Reshaping a minibinder against thioredoxin reductase

A leucine sits on a surface loop of thioredoxin reductase from Hyphomicrobiales, a greasy side chain among glutamines and arginines. That loop, a nearby helix and the adjoining strands form the site for a 70-residue minibinder.

The target, possibly one domain of the enzyme: MKYDVLIVGGGPAGLSAALLLGRCRRTALLCDEGQQRNLRSPAIHGLLGREGRSPAAFLGEARQELTRYNSVSVRGTRVTDIVSVGSSFEFSCSDGTTGNASKILLATGLVDELPELAGIEPLYGISIHHCLYCDGFEYAGKPVAALGKGDKGAELALMMKHWIQDIVVCSDGSEISAKAMRKLDKHNILVRPEPIQRLEGTNGELTKIIFKSGPDLPRVGLFFSTGCHQASDLSKRLGCQRDAKGGVVMDTDTEETSVPGVYVAGDVSRDVLLVAAAIAEGAQAAVAINKVFLRRDGFCD

The starting binder: SIEERVARSPEGRALLEKHKDTLFEIDAYRFQYRAAKNNDPFNHAYFKRMLEAVLAKYPPILAEMEAVLA

Predicted complex (target, then binder):
């Protein structure tokens, strides 16, 4: 099977690229293994025209829209290997599918490194958040915690102060620098330094944080600042350069990586982890790829 | 599929539009549940709960679809 483009990942970036490539009449295969980051949230925030919509419903509608374009194929499978062969790429999938593509778009996203806290699983995505831009608005006037080791929780809380007045920093047994403590004091932000024993909540809604020592802390939301890692090692195996933060280096105009013919879009490459940004980068990659094809065929310089 | 048959009339299309988010959620959560089953127990448990909750809404929608086709 030959395609103009293989799209790896069925999140907002991949779907946006597939839509635009379909409208360019390019043959595209989108392979989606699932596990998009935003599917744990009950509602999309900060996406113009889609505020409050179910992320599952949004992605489902987007996939249905793609069925209008005969040149676009969508498969529920994982891409397991991609190798350069001359000026194209050969790929294989977990379902036994194999093929060739002229260009690769990696839209595989990131995996959040969740705090290892008892009770977090039923709360994550509903009242435990990693993205202040996504969910911070909803917590104005509510009691919220900022969680992070070292100075990370303090840095998060200071940014949160613009949105949320009632913030407590939870350092979970780690030490906060004197400089960070002075900034917290200046802004009247309290600290609970004790290690956390567990999180407690009802129906996904946090109700309190229980520490190994000292009184319980009633909170209805928690934002955390921890690490993340690439959801896929395909970019590494293809030899794509990475920056100091572990993001894949790319041309900001075209989304092309250090490996010719390999593009990235969405969370793979950027600090700003918004659906709107992912959609835009998917579209930018699609346009850049189509321009390469137009130049190849003599339709532009 | 029953949704394809329901979509053939204006009444059926209005019904599908009315329930589109639930129908899309069922498909998305079923896919995610299956994808997580063997290698992601954290997300497998979550998507199982979500799929069960949204499937509880399906029987009356199915009855409405069957009524349109009758």
């Amino acid at each position: 099977m030959k395609y103009d483009v293989l799209i790896v990942g069925g999140g907002p970036a991949g779907l946006s690229a597939a839509l635009l490539l379909g409208r360019c009449r390019r043959t595209a295969l989108l392979c989606d293994e699932g596990q998009q980051r935003n599917l744990r949230s009950p509602a999309i925030h900060g996406l113009l025209g889609r505020e409050g919509r179910s992320p599952a419903a949004f992605l489902g509608e987007a996939r249905q829209e793609l069925t209008r374009y005969n040149s676009v194929s969508v498969r529920g499978t994982r891409v397991t290997d991609i190798v350069s062969v001359g000026s194209s790429f050969e790929f294989s999938c977990s379902d036994g599918t194999t093929g060739n593509a002229s260009k690769i778009l990696l839209a595989t996203g990131l995996v959040d490194e969740l705090p290892e806290l008892a009770g977090i699983e039923p709360l994550y995505g509903i009242s435990i958040h990693h993205c202040l831009y996504c969910d911070g608005f909803e917590y104005a006037g509510k009691p919220v915690a900022a969680l992070g080791k070292g100075d990370k929780g303090a840095e998060l809380a200071l940014m949160m102060k613009h949105w949320i007045q009632d913030i407590v920093v939870c350092s979970d047994g780690s030490e906060i620098s004197a400089k960070a403590m002075r900034k917290l004091d200046k802004h009247n932000i309290l600290v609970r330094p004790e290690p956390i024993q567990r999180l407690e909540g009802t129906n996904g809604e946090l109700t309190k944080i229980i520490f190994k020592s000292g009184p319980d802390l009633p909170r209805v939301g928690l934002f955390f600042s921890t690490g993340c890692h690439q959801a896929s090692d395909l970019s590494k195996r293809l030899g794509c350069q990475r920056d100091a933060k572990g993001g894949v280096v790319m041309d900001t105009d075209t989304e092309e990586t250090s490996v010719p013919g390999v593009y990235v879009a969405g969370d793979v490459s950027r600090d700003v982890l918004l659906v709107a940004a992912a959609i835009a980068e998917g579209a930018q990659a699609a346009v850049a790829i189509n321009k390469v094809f137009l130049r190849r065929d003599g339709f532009c310089d | 599929s029953i949704e394809e048959r329901v979509a053939r009339s204006p009444e059926g299309r209005a019904l599908l539009e009315k329930h589109k988010d639930t129908l899309f959620e069922i498909d998305a959560y079923r896919f995610q549940y299956r994808a997580a089953k063997n290698n992601d127990p954290f997300n497998h448990a979550y998507f199982k709960r979500m799929l069960e909750a949204v499937l509880a809404k399906y029987p009356p929608i199915l009855a409405e679809m069957e009524a349109v086709l009758a």

Every complex here is a computed model, and every binding outcome is a prediction drawn from it, not a measurement.

At the start, the binder's second helix lies against the target helix bearing Ala56 and Ala57, while its third helix meets the loop bearing target Leu39 and Arg40. Each trial mutates the incumbent, the best binder so far.

Q: In trial 1, what comes of mutating asparagine 39 to glutamate, in a binder loop?

A: Predicted binding is about the same, and the incumbent stays. Binder Asn39 only grazes target Gln35, and the glutamate finds no lasting partner, so there seems to be little at stake.

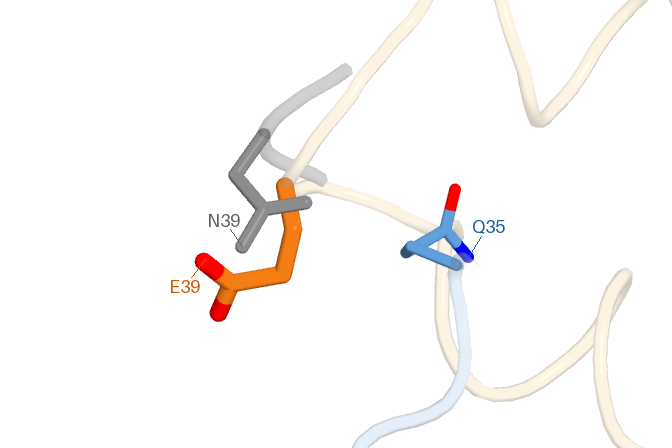
Asparagine 39 to glutamate, with the old side chain in gray, the new one in orange and target Gln35 in blue. Throughout, dashed lines are the polar contacts of just the one model drawn; the text counts only contacts that most of the models share.

Q: Trial 2 mutates alanine 45 to isoleucine and phenylalanine 47 to lysine, both in the third helix. How does the pair fare?

A: It comes out behind in the prediction and is dropped. In the incumbent, Ala45 brushes target Glu121 and Phe47 rests on target Leu39. The variant cannot be placed reliably on the target. A charged lysine is plausibly a poor neighbour for leucine, though the isoleucine may share the blame.

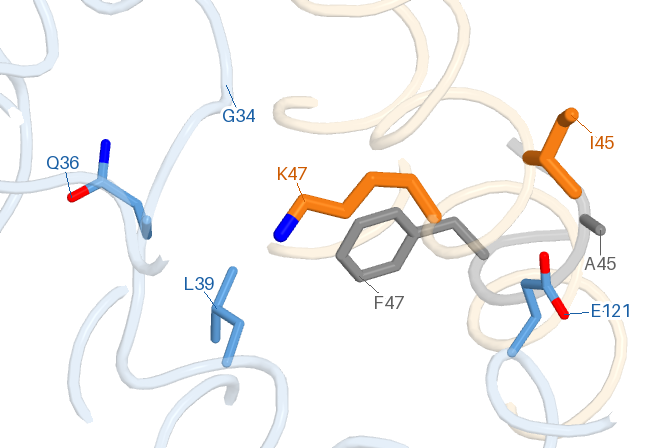
Phenylalanine 47 to lysine and alanine 45 to isoleucine, with target Gly34, Gln36, Leu39 and Glu121.

Q: What about trial 3, with phenylalanine 31 to glutamine in the second helix and phenylalanine 47 to leucine?

A: This is a poorer predicted binder, and neither mutation is kept. Binder Phe31 had covered target Asp32, Glu33, Gly34 and Gly76, where the glycines leave backbone open to a flat ring. Losing either aromatic side chain could matter, and the modelled complex is too uncertain to say which.

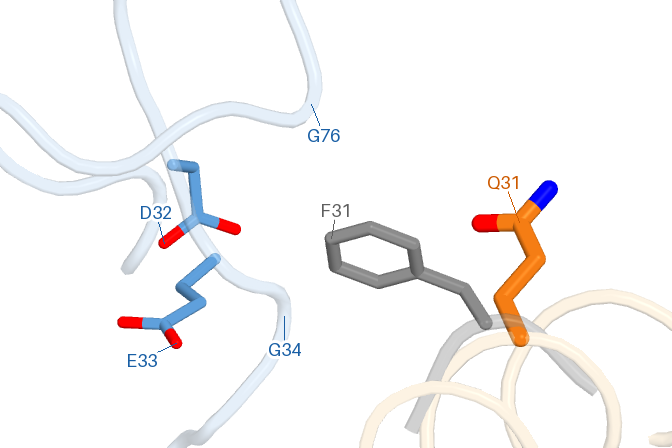
Phenylalanine 31 to glutamine, with target Asp32, Glu33, Gly34 and Gly76.

Q: Trial 4 takes alanine 35 to valine in the second helix and tyrosine 46 to glutamate in the third. What follows?

A: A predicted loss, so the incumbent stands. Binder Ala35 lightly touches target Glu33 and Gln35, while Tyr46 lies against target Arg40 and hydrogen-bonds to its backbone. Glutamate could in principle pair with that arginine, but no dependable arrangement emerges. The ring may be missed, or the branched valine may suit its helix poorly.

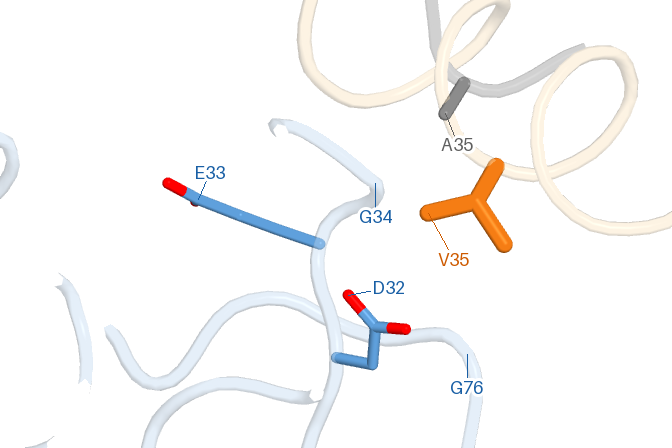
Alanine 35 to valine, with target Asp32, Glu33, Gly34 and Gly76.

Q: What does phenylalanine 31 to histidine do on its own, in trial 5?

A: It is predicted to diminish binding and is set aside. The binder no longer has a well-defined position on the target. Histidine is flat but smaller and more polar, which suggests that the patch around target Gly34 and Gly76 prefers a nonpolar ring.

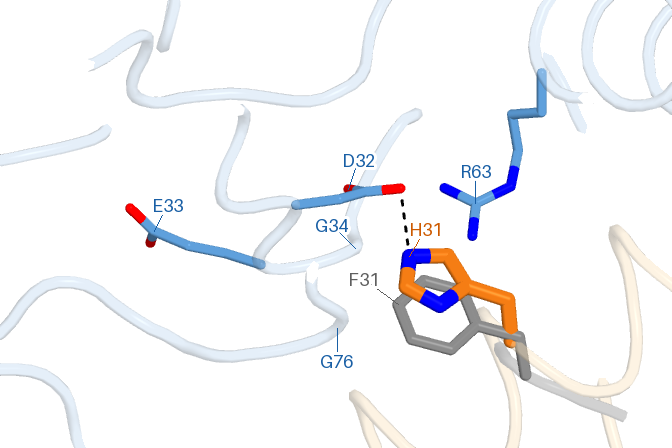
Phenylalanine 31 to histidine, with target Asp32, Glu33, Gly34, Arg63 and Gly76.

Q: Trial 6 mutates phenylalanine 47 to tyrosine. How does the binder respond?

A: It comes out ahead in the prediction and becomes the incumbent. Tyr47 still rests on target Leu39. Nearby, binder Tyr46 gains a hydrogen bond to that leucine's backbone, and binder Phe42 leaves target Arg40. The new hydroxyl has no evident partner in this model, so the benefit may come from how the third helix settles against the loop.

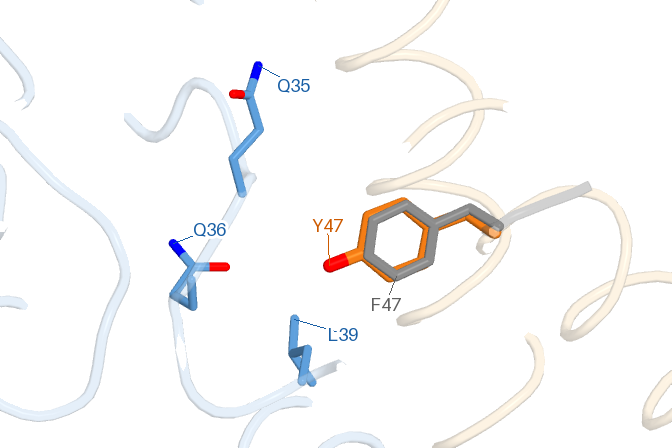
Phenylalanine 47 to tyrosine, with target Gln35, Gln36 and Leu39.

Q: Trial 7 combines alanine 28 to tyrosine in the second helix with arginine 49 to glutamate in the third. What is the result?

A: The pair is predicted to boost binding, and both carry forward. Where Ala28 reached only target Ala56, Tyr28 also reaches Leu59. Binder Arg49 had a salt bridge to target Glu121 but sat near the like charge of target Arg40, whereas Glu49 has no stable contact.

The binder also shifts. Its Phe31 gains target Arg63, Val74 and Arg75, its Phe31 and Gln32 leave target Gly34, and its Lys20 loses a salt bridge to target Glu61. Fuller packing, relief of repulsion or both could explain the gain.

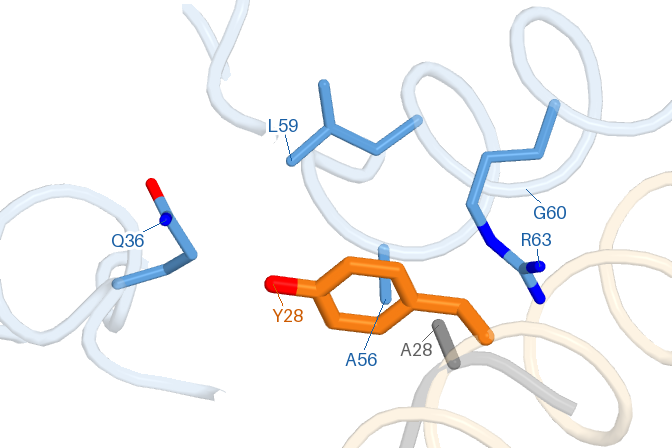
Alanine 28 to tyrosine, with target Gln36, Ala56, Leu59, Gly60 and Arg63.

Q: How does trial 8 turn out, with tyrosine 28 to arginine and tyrosine 47 to leucine?

A: The variant is predicted to bind far worse and is discarded. In the incumbent, Tyr28 lies on target Ala56 and Leu59, and Tyr47 now lies on target Gly34. The new model gives no trustworthy placement. Putting a charge on a nonpolar patch may be costly, as may removing a ring from the target loop.

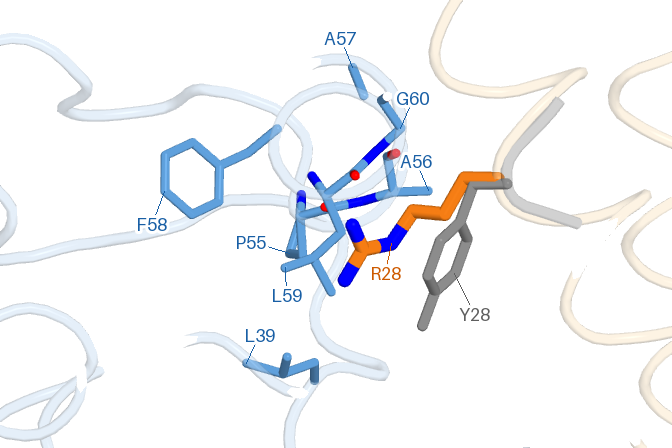
Tyrosine 28 to arginine, laid onto the incumbent's pose, with target residues including Leu39, Ala56, Leu59 and Gly60.

Q: In trial 9, asparagine 39 goes to glutamine and tyrosine 46 to phenylalanine. Where does that leave the design?

A: Roughly level in the prediction, so the incumbent remains. In the shifted binder, Asn39 touches target Glu33 and Arg78 and hydrogen-bonds to Ser94, all of which glutamine gives up. Phe46 keeps the contact with target Arg40. Binder Tyr28 gains a hydrogen bond to target Gln36, and Phe31 moves from the target's Val74 to Gly76 stretch back to Gly34. These changes may cancel.

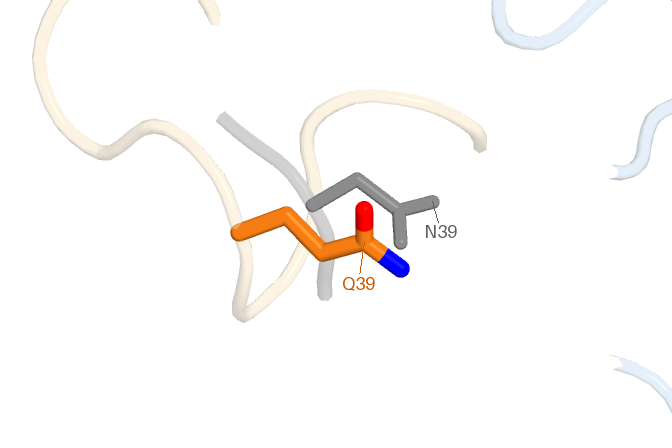
Asparagine 39 to glutamine, with the old binder laid onto the new pose and no target residue close enough to draw.

Q: What happens in trial 10, which mutates phenylalanine 31 to leucine?

A: A large predicted loss, and phenylalanine stays. Its ring spans target Asp32, Arg63, Val74, Arg75 and Gly76, while leucine retains only Arg63. Binder Ala35 also loses target Gly76, and Asn39 loses target Glu33 and Arg78. Taken with the histidine result, this suggests that the position needs a side chain that is broad and flat as well as nonpolar.

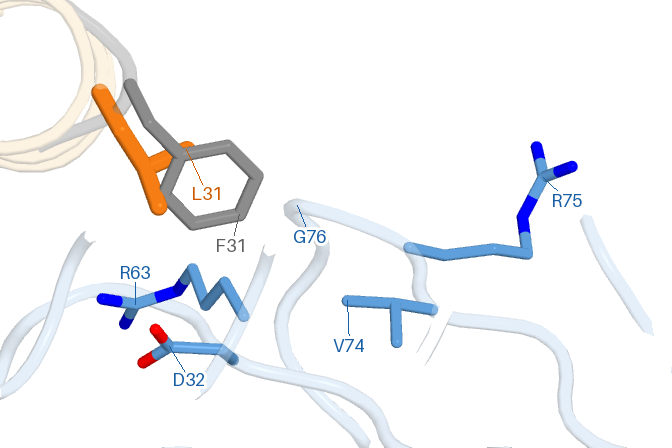
Phenylalanine 31 to leucine, with target Asp32, Arg63, Val74, Arg75 and Gly76.

Q: Trial 11 pairs aspartate 21 to asparagine with tyrosine 28 to arginine, both in the second helix. How does it compare?

A: It falls far behind in the prediction and is not kept. Binder Asp21 had touched target Ala57 and formed a salt bridge with Arg53, which neutral asparagine cannot do. The variant's own contacts are too uncertain to read. Both designs containing Arg28 fare very poorly, casting suspicion on it, but neither tests it alone.

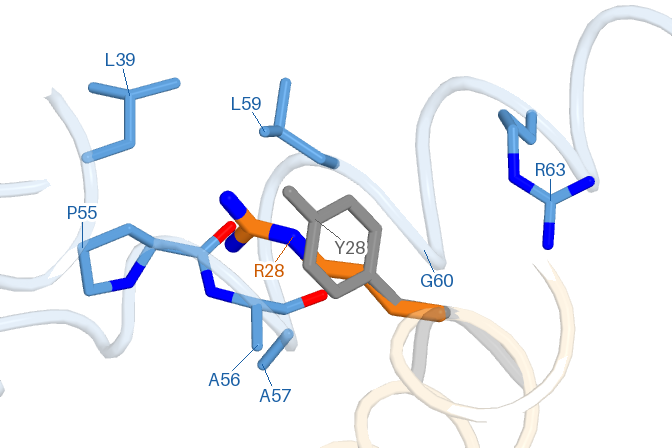
Tyrosine 28 to arginine, laid onto the incumbent's pose, with target residues including Ala56, Leu59, Gly60 and Arg63.

Q: What comes of trial 12, with alanine 36 to glutamine in the second helix and tyrosine 46 to phenylalanine?

A: It yields a better predicted binder, the new incumbent. Binder Ala36 scarcely reached target Glu33 and Gly34, but the longer glutamine hydrogen-bonds to the Glu33 backbone. Phe46 lies against target Gln36 and Leu39 as well as Arg40, although binder Phe31 loses target Asp32, Val74 and Arg75. Phe46 brought no net gain in trial 9, which hints at a role for the glutamine, but its companion mutation there prevents a clean comparison.

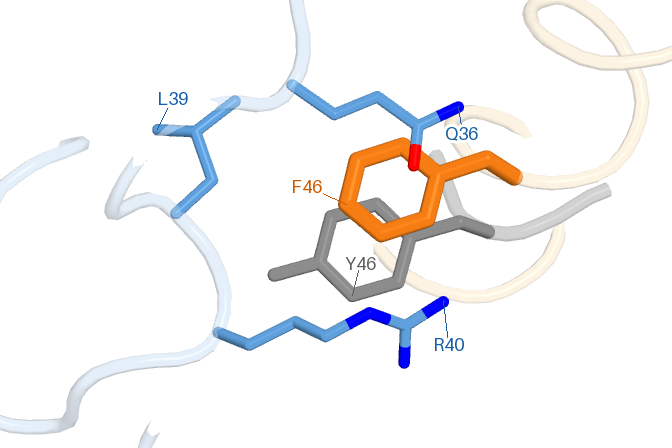
Tyrosine 46 to phenylalanine, with target Gln36, Leu39 and Arg40.

Q: Trial 13 mutates phenylalanine 24 to aspartate and tyrosine 29 to phenylalanine, in the second helix. What is the effect?

A: The design is predicted to bind worse, and the incumbent holds. Phe24 had stretched over target Ala57, Gly60, Glu61 and Gln64. Aspartate forms a salt bridge with target Arg53, but covers less of the helix and sits near the negative Glu61. Either ring at position 29 touches target Ala56. Binder Lys20 regains its salt bridge, while the third helix loses contacts with target Gln35 and Gln36. The aspartate seems the likelier cause, though it is not isolated.

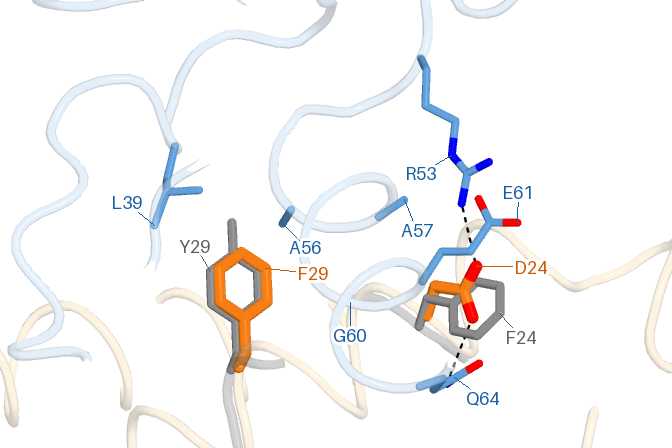
Phenylalanine 24 to aspartate and tyrosine 29 to phenylalanine, with target residues including Arg53, Ala56, Ala57 and Glu61.

Q: In trial 14, how does methionine 50 to leucine, in the third helix, play out?

A: It is predicted to diminish binding sharply, so methionine stays. Met50 only skims target Leu39, and the leucine makes no persistent contact. Binder Asn43 also loses its hydrogen bond to target Gln36. These small changes do not explain so large a loss.

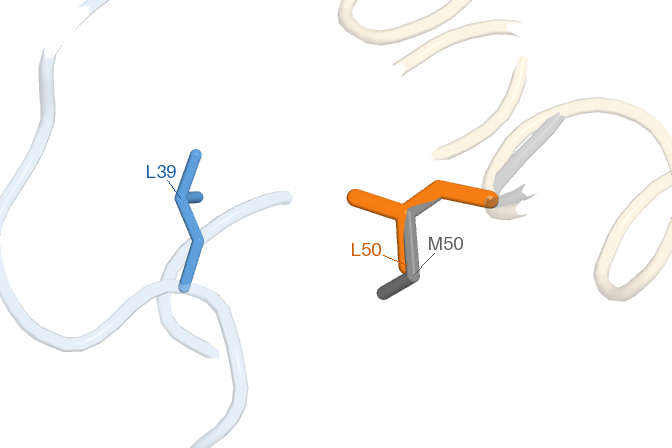
Methionine 50 to leucine, with target Leu39.

The best design overall comes from trial 12. It carries the new residues Tyr28, Gln36, Phe46, Tyr47 and Glu49, has a confidently modelled interface, and is predicted to bind far better than the start.

Its sequence: SIEERVARSPEGRALLEKHKDTLFEIDYYRFQYRAQKNNDPFNHAFYKEMLEAVLAKYPPILAEMEAVLA

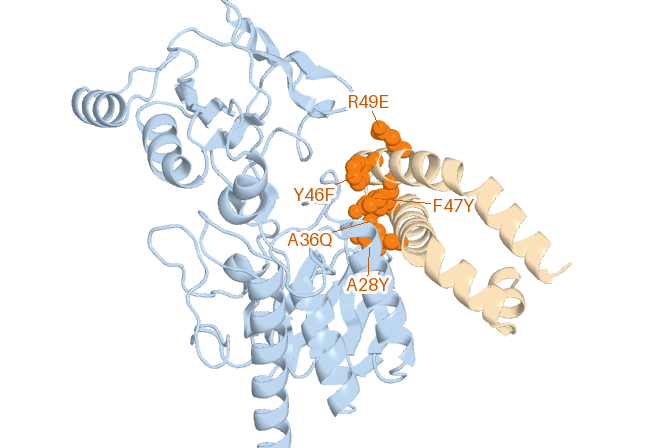
The whole final complex, with the target pale blue, the binder pale orange and the side chains that differ from the start as orange spheres.

What does this target want from a binder? Along the target helix, the predictions favor aromatic rings over small residues: binder Phe24 on Ala57 and Gly60, and binder Tyr28 reaching from Ala56 to Leu59 and Arg63. Beside them, binder Asp21 pairs with target Arg53 and Glu25 hydrogen-bonds to target Ser54. At binder position 31, against target Arg63 and Gly76, they favor phenylalanine.

At the target's Leu39 loop, they favor rings supported by hydrogen bonds. Binder Phe46 and Tyr47 both meet the leucine, Tyr47 bonds to the backbone of target Gly34 and Gln35, and binder Gln36 bonds to that of target Glu33. Binder position 39 appears tolerant, whereas Met50 is worth keeping despite its slight contact. The predictions argue against histidine or leucine at binder position 31 and leucine at 50 and, less certainly because the mutations came in pairs, against charged side chains at 24, 28, 46 and 47.